User: The target is a bacterial HotDog ACOT-type domain-containing protein: MAKKELVIKVVAMPRDINPDGDMFGGWILSQMDLAAYLHVRKHTRARVVTVAIDNIVFHHPVFIGDCLICYAITEKIGRTSITVKIDVIVERKEGHAQQQVTEGRFTFVAIGEDKKPVPLING
The starting antibody Fv is: VH: EVQLQESGAELMKPGASVKISCKATGYSFTFPQIEWIKQRPGHSLEWIGEIMEALDKFYYNEKVKGKVTFTADASSNTAYMQLSSLTSEDSAVYYCARTLNGQEYWGQGTTLTVSS VL: DIELTQSPATLSVTPGDSVSLSCRASQSVSRLLHWYQQKSHESPRLLIKYTKRRESGIPSRFSGSGSGTDFTLSINSVETEDFGVYFCQQQYNKPYTFGGGTKLDIK

Computed backbone of the complex, before any changes:
């Protein structure tokens, strides 16, 4: 059974808020993508690119000052591709509450210098 | 359609143990944080605790420590709450609740009656 | 534990009246306060989250306001389907306590 990896822990800063005062979903997605990429880098030296993002769900808002924490776990490993599930937790700025706010699945493909798919592990 | 289905009503004797289930249907790709709430007749709602599968953590109200044990089966989208050493004060309706895609869902409630 | 004090305990009104229900916290809960409605023999239903955000499907006659320690649920032009018990809950610090409830009765 693969263990979930804590990959990113970052404070939500004001520069990425939406008009309603919540953090942009796009910013949250960028943190998730970065976390998924960093997780994948532990499994391959190949250059990887994000090819799909699936099942993104935003359960709760993220507020300015919240500590956003991304956990990663590998769900699927193919010959040239890898899918990582990212779970996003916040520790609220005030108080001690933790909330599961978002999750999603990120699929990467290993690519060569010609940008065509290659095996994740070169033999 | 998303639903939380709790196990059926229970009539128990003092000192026994019971396990209440909460199964989510209508989705299968995620296991959101789930909370348990107790309501005794004529009383307000009491937060019992929560399961955060993403953190592999269970949080309990200190008032129920030693009484309540949570488990979860993410593959069946089912959470469990076990109550041990039952007393008449455990007679209540027990709810599970979780939020999916910005919408909060509640189970129908499990009525537990502990005969004294 | 954070105590939430709701007032009044019971409020009797005629359909069409506008009402305000109070919830006061023993310490600041920021804006992490939610409002629930519970009708007889039913599960609680989330109405307002994070002080003022209506849950999907909740009529616009429900609104929330306040911050810190003093919060209000307002119902403009009460309808017969609105009678029941209303609870506030804080999600600032565990345990996530509920208030004692305000019963909204037909006059």
């Amino acid at each position: 059974m693969a263990k979930k990896e804590l990959v990113i822990k970052v404070v939500a800063m004001p520069r990425d808020i939406n008009p309603d005062g919540d953090m942009f979903g796009g910013w949250i997605l960028s943190q998730m993508d970065l976390a998924a990429y960093l997780h994948v880098r532990k499994h391959t030296r190949a250059r990887v690119v994000t090819v799909a993002i699936d099942n993104i769900v935003f359960h709760h808002p993220v507020f300015i000052g919240d500590c956003l924490i991304c956990y990663a776990i590998t769900e699927k490993i193919g010959r040239t591709s890898i899918t990582v599930k990212i779970d996003v937790i916040v520790e609220r700025k005030e108080g001690h509450a933790q909330q599961q706010v978002t999750e999603g699945r990120f699929t990467f493909v290993a690519i060569g210098e010609d940008k065509k798919p290659v095996p994740l592990i070169n033999g | 359609e998303v639903q939380l289905q709790e196990s059926g009503a229970e009539l128990m004797k003092p000192g026994a143990s019971v396990k209440i289930s909460c199964k989510a249907t209508g989705y299968s790709f995620t296991f959101p944080q789930i909370e348990w709430i107790k309501q005794r007749p004529g009383h307000s709602l009491e937060w019992i605790g929560e399961i955060m599968e993403a953190l592999d953590k269970f949080y309990y109200n200190e008032k129920v420590k030693g009484k309540v044990t949570f488990t979860a089966d993410a593959s069946s989208n089912t959470a469990y709450m076990q109550l041990s050493s039952l007393t008449s004060e455990d007679s209540a309706v027990y709810y599970c609740a979780r939020t999916l895609n910005g919408q909060e869902y509640w189970g129908q409630g499990t009525t537990l009656t502990v005969s004294s | 534990d954070i105590e939430l004090t709701q007032s009044p305990a019971t409020l009797s009104v005629t359909p069409g009246d506008s009402v305000s229900l109070s919830c006061r916290a023993s310490q600041s809960v920021s804006r992490l306060l939610h409002w629930y409605q519970q009708k007889s023999h039913e599960s609680p239903r989330l109405l307002i989250k994070y002080t003022k955000r209506r849950e999907s499907g909740i009529p616009s006659r429900f609104s929330g306001s306040g911050s810190g320690t003093d919060f209000t649920l307002s119902i403009n032009s009460v309808e017969t389907e609105d009678f029941g018990v209303y609870f506030c809950q804080q999600q600032y610090n565990k345990p996530y306590t509920f208030g004692g409830g305000t019963k909204l009765d037909i006059k």
Where do they meet?

Reply: Mainly along target residues V57 to F63 and E94 to Q100, both part loop and part strand, and beside strand residues Y71 and I89. H: and L: mark the antibody's heavy and light chains, each numbered sequentially; unprefixed residues are the target's. All structures and binding effects here are computed, not measured, and may be mistaken.

User: The first trial is H:F31Y/L:S30Q/L:Y50L. H:F31 grazes Q100, L:S30 hydrogen-bonds to E94, and L:Y50 bonds to H60 and Q99 while resting on P61 and F63. Is this a predicted improvement?

Reply: No, a large step backward, with no reliable pose. Losing the tyrosine's ring and hydroxyl may matter, but no replacement is isolated.

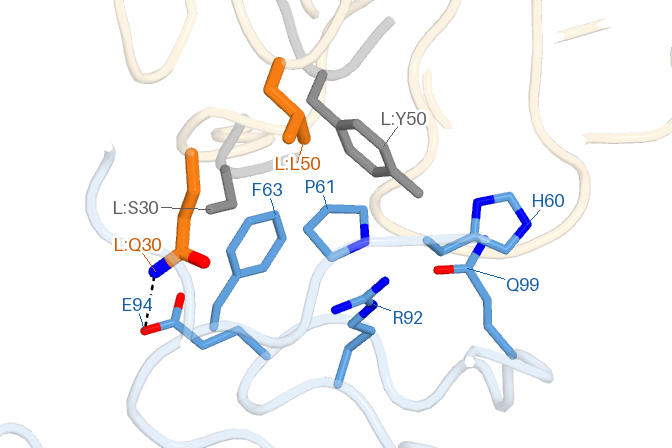
L:Y50L and L:S30Q near H60, P61, F63, E94 and Q99, with old side chains gray, new ones orange and target residues blue. The close-ups each come from a single predicted structure, whose polar contacts are dashed; some don't hold up in repeat predictions, and the text doesn't count them.

User: In H:Q33Y/H:E53W/H:T99H, the original residues hydrogen-bond to Q100, form a salt bridge with K4, and contact H59 and H60, respectively. Is predicted binding up, down or flat?

Reply: Far down, again without a trustworthy pose. Three bulkier side chains may crowd these polar contacts.

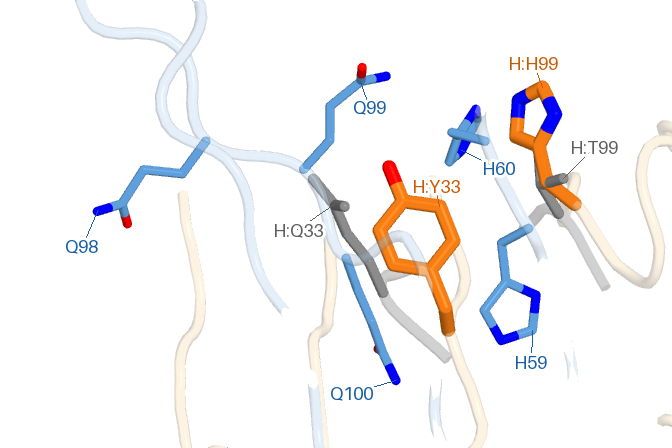
H:T99H and H:Q33Y near H59, H60 and Q98 to Q100.

User: Next is H:L100D/H:N101G/L:Y50R. H:L100 and H:N101 lie against H59 and V57, respectively, and L:Y50 spans H60, P61, F63 and Q99. Is binding predicted to tighten?

Reply: No, it weakens. H:D100 only brushes the target, H:G101 retains just a backbone bond to H59, and L:R50 touches only F63. Reduced packing and the lost tyrosine bonds probably contribute.

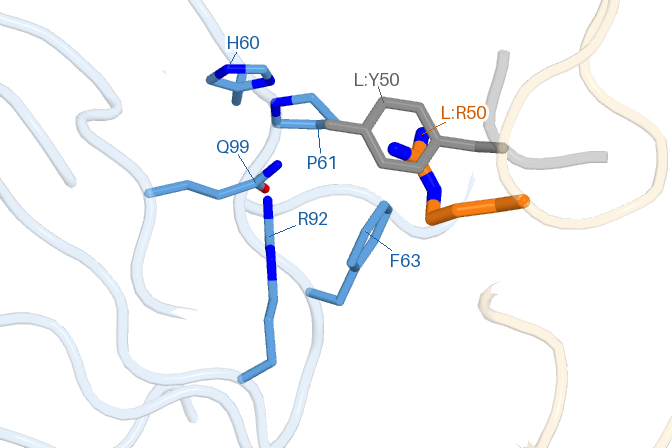
L:Y50R near H60, P61, F63 and Q99.

User: H:F29 covers N55 and V57, and its backbone bonds to R105. Does H:F29S reduce predicted binding?

Reply: No, it holds. Serine keeps the backbone bond without the packing, so the ring seems dispensable. The starting design remains the current lead.

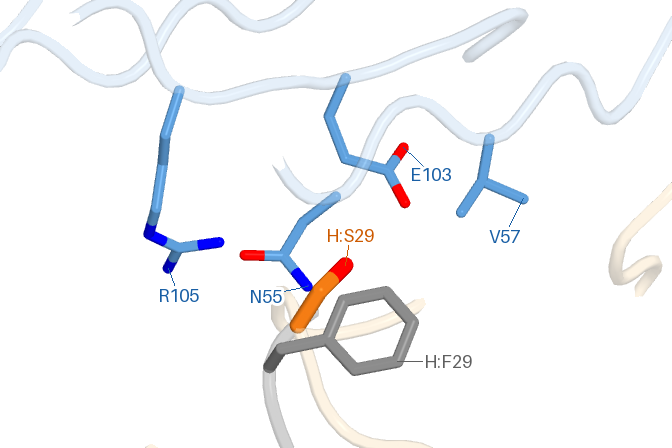
H:F29S near N55, V57, E103 and R105.

User: L:Y92, in CDR-L3, leans on E94 and G95 and bonds to the backbones of G95 and H96. Is L:Y92S expected to improve on the current lead?

Reply: Yes, it is an improvement and is carried forward. Serine keeps the G95 bond and pairs backbone to backbone with A97, while L:L32 gains F63 and several heavy-chain contacts shift. A small side chain may let the two backbones fit together better.

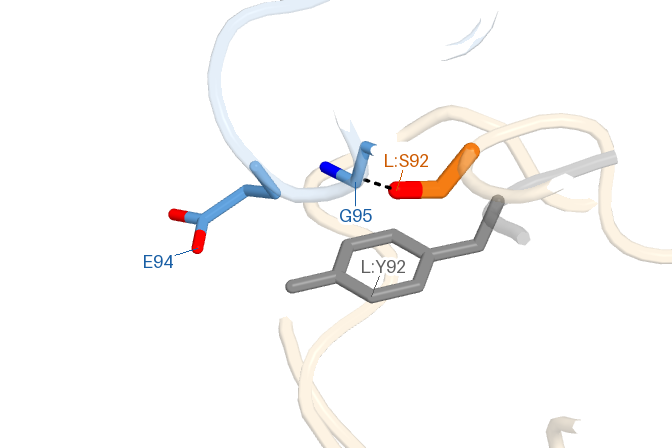
L:Y92S beside E94 and G95.

User: H:P32 has no steady contact in the current lead. Up, down or flat for predicted binding after H:P32G?

Reply: Flat. Glycine barely reaches Q100, apparently adding little, and is not adopted.

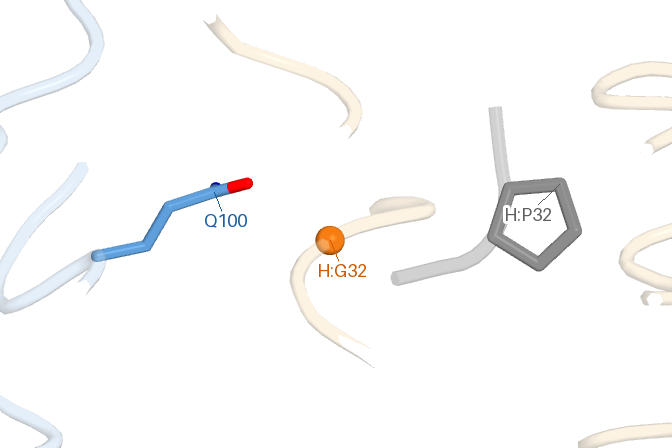
H:P32G near Q100, with the old binder laid onto the new pose.

User: Take H:L55I/H:L100Y/L:N93S, where the existing residues touch Y71, H59 and G95, respectively. Does it bind more tightly in the model?

Reply: Yes, and it becomes the current lead. H:I55 adds I89, H:Y100 adds V57, and L:S93 stays against G95. Broader hydrophobic packing is a plausible cause, though the credit cannot be divided.

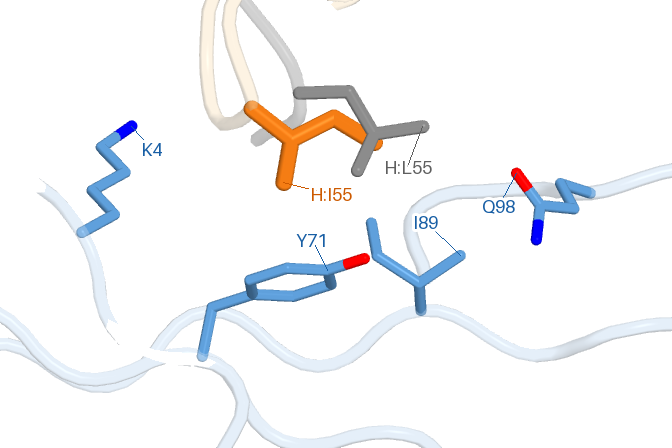
H:L55I near K4, Y71, I89 and Q98.

User: L:S28 hydrogen-bonds to E94, L:R31 rests on F63, and L:R53 forms a salt bridge with D22. Does L:S28I/L:R31K/L:R53I reduce predicted binding?

Reply: No, it holds, and the current lead stays. L:I28 packs against E94, L:K31 keeps F63, and L:I53 loses contact. The lost polar links may be worth little, as is common near solvent.

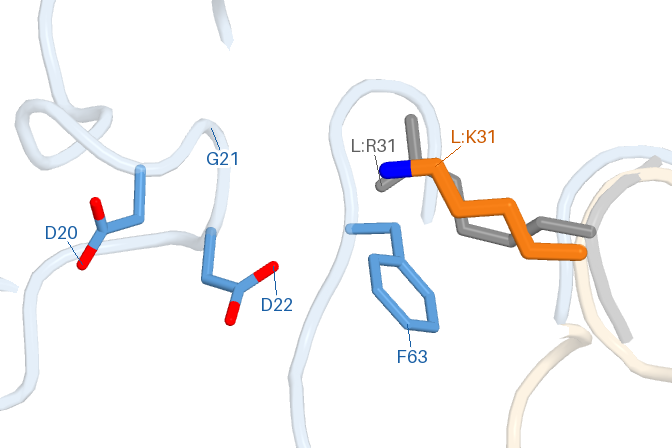
L:R31K near D20, D22 and F63.

User: H:G102, in CDR-H3, pairs its backbone with that of H59. Is H:G102M a predicted improvement?

Reply: No, it is on par and set aside. Methionine keeps that bond and lies along F58, H59 and H60, yet the extra contact brings no evident gain.

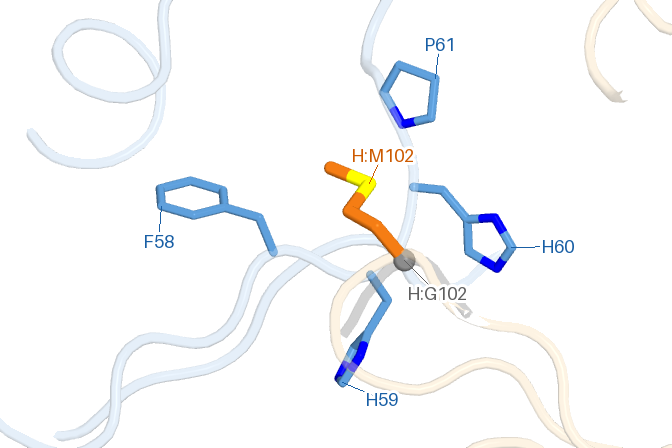
H:G102M beside F58 to P61.

User: Now H:E53T/L:S92L/L:Y96N. H:E53 skims K4, L:S92 bonds to the backbone from G95 to A97, and L:Y96 touches A97. Is modelled binding up, down or flat?

Reply: Down. H:T53 still skims K4, L:L92 trades its hydrogen bonds for packing on E94 and G95, and L:N96 loses contact. That fits a preference for a small residue at L:92, although the other replacements may share the blame.

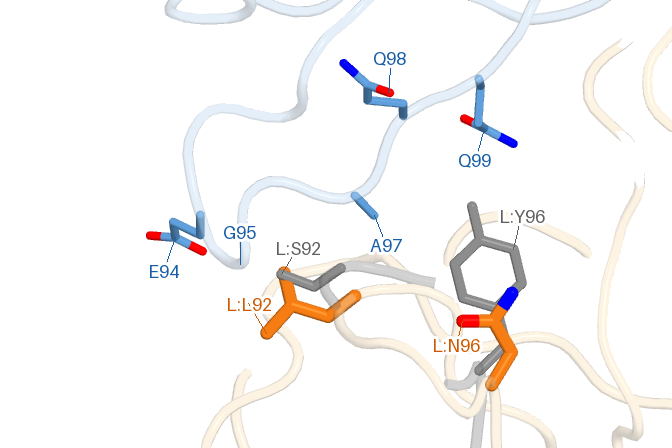
L:S92L and L:Y96N near E94, G95 and A97 to Q99.

User: H:P32G/H:G102M combines earlier replacements, at a proline without steady contact and a glycine bonded to H59. Is tighter binding predicted?

Reply: Yes, and the pair joins the current lead. H:G32 grazes Q100, while H:M102 keeps its backbone bond and now covers F58 through P61. Neither helps alone; perhaps glycine's flexibility lets methionine settle better, but the contacts leave that uncertain.

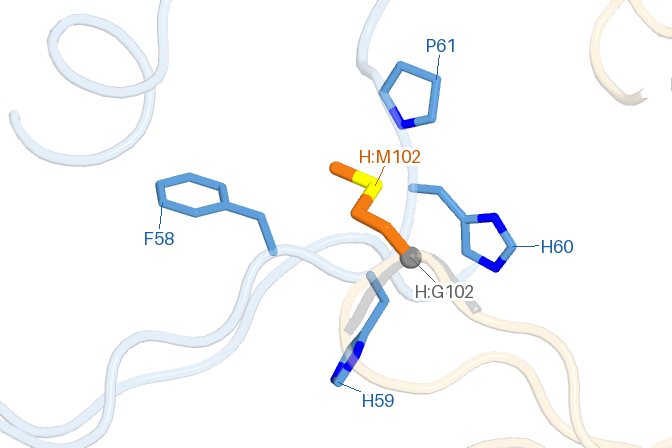
H:G102M against F58, H59, H60 and P61.

User: L:K94 sits against A97 and bonds to the Q98 backbone. Does L:K94Y reduce expected binding?

Reply: No, it holds, leaving the current lead unchanged. Tyrosine preserves both contacts, so the charge seems unnecessary. New bonds from H:Q33 and L:Y96 to Q98 bring no clear benefit.

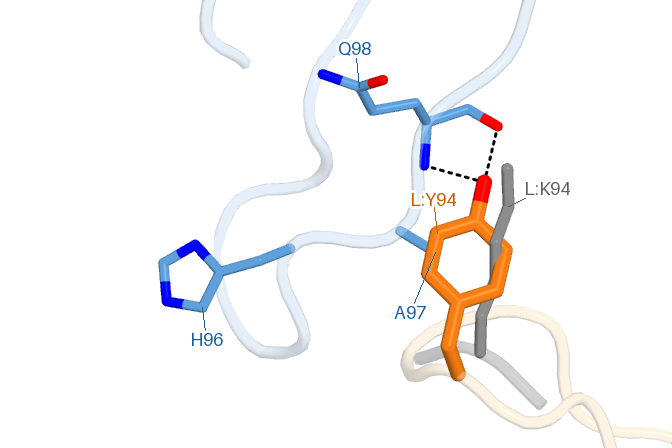
L:K94Y near H96, A97 and Q98.

User: H:E50 hardly touches Q98, while L:Y50 bonds to H60 and packs against P61 and F63. Is H:E50P/L:Y50D a predicted improvement?

Reply: No, a large step backward. H:P50 makes no steady contact and L:D50 keeps only F63. Aspartate probably cannot cover this nonpolar patch, and proline may also distort the antibody's strand.

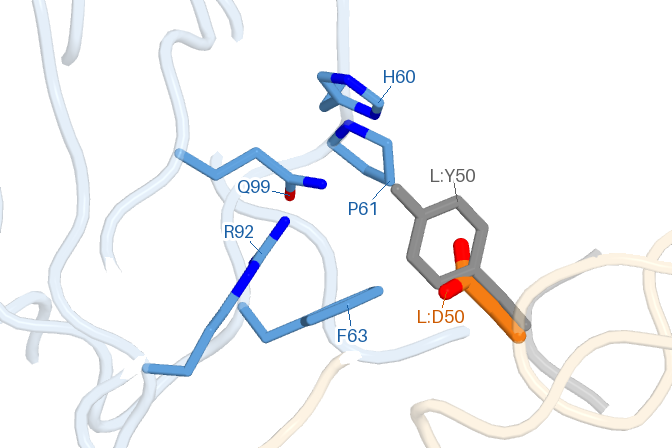
L:Y50D near H60, P61 and F63.

User: In H:I34L/H:A54V/L:K94Y, H:I34 has no steady contact, H:A54 meets K4 and D87, and L:K94 meets A97 and Q98. Up, down or flat in the prediction?

Reply: Flat, so none is kept. H:L34 stays clear, H:V54 adds I89, and L:Y94 retains its partners. Gains around Q98 may be offset by H:M102 losing its bond to H59.

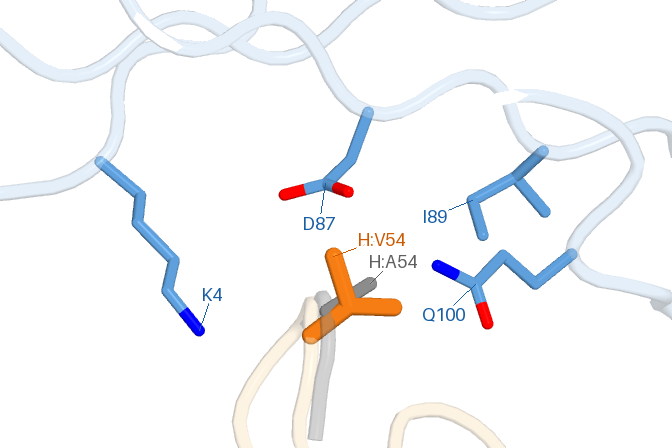
H:A54V near K4, D87, I89 and Q100.

User: H:M52 lies against I89, Q98 and Q99. Is H:M52I predicted to bind more tightly?

Reply: No, binding is essentially unchanged. Isoleucine only brushes I89 and Q98, but new bonds from H:Q33 to Q98 and L:Y50 to Q99 may compensate.

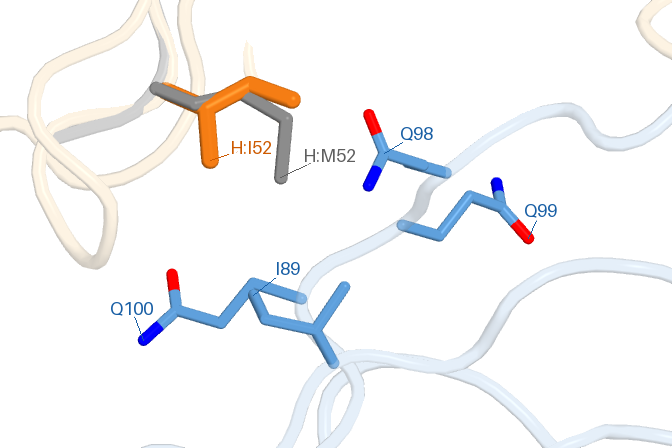
H:M52I near I89 and Q98 to Q100.

User: Which design is best overall?

Reply: The one carrying H:P32G/H:L55I/H:L100Y/H:G102M/L:Y92S/L:N93S, which has a confidently modelled interface and is predicted to bind far better than the start.
Its sequence is: VH: EVQLQESGAELMKPGASVKISCKATGYSFTFGQIEWIKQRPGHSLEWIGEIMEAIDKFYYNEKVKGKVTFTADASSNTAYMQLSSLTSEDSAVYYCARTYNMQEYWGQGTTLTVSS VL: DIELTQSPATLSVTPGDSVSLSCRASQSVSRLLHWYQQKSHESPRLLIKYTKRRESGIPSRFSGSGSGTDFTLSINSVETEDFGVYFCQQQSSKPYTFGGGTKLDIK

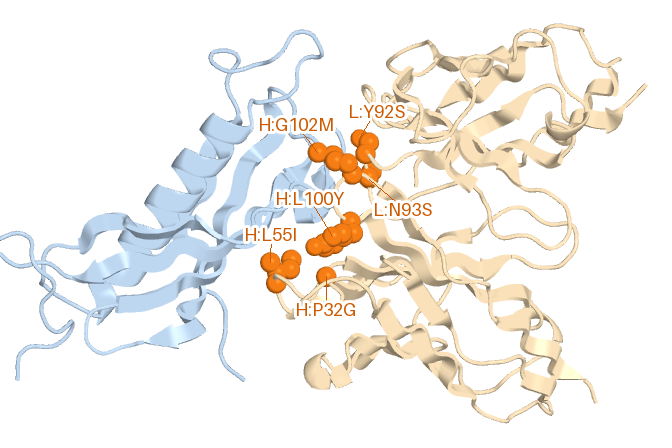
The whole final complex, with the target pale blue, the binder pale orange and side chains that differ from the start as orange spheres.

User: What does this target want from a binder?

Reply: The predictions favor backbone pairing with H59 and with G95 to A97, surrounded by close packing. The clearest single gain is a small serine at L:92. Along V57 to P61, they favor large side chains, tyrosine at H:100 and methionine at H:102, and at Y71 and I89 a branched hydrophobe at H:55. These help as parts of combinations, with the methionine paying off only alongside H:G32.

They also favor keeping tyrosine at L:50, its hydroxyl serving H60 and its ring covering P61 and F63. Every variant replacing it fares worse, though each has other changes too. H:29, H:52, L:53 and L:94 appear more tolerant. The predictions argue against bulk at L:92, enlarging H:33, H:53 and H:99 together, and stripping the packing from H:100 and H:101.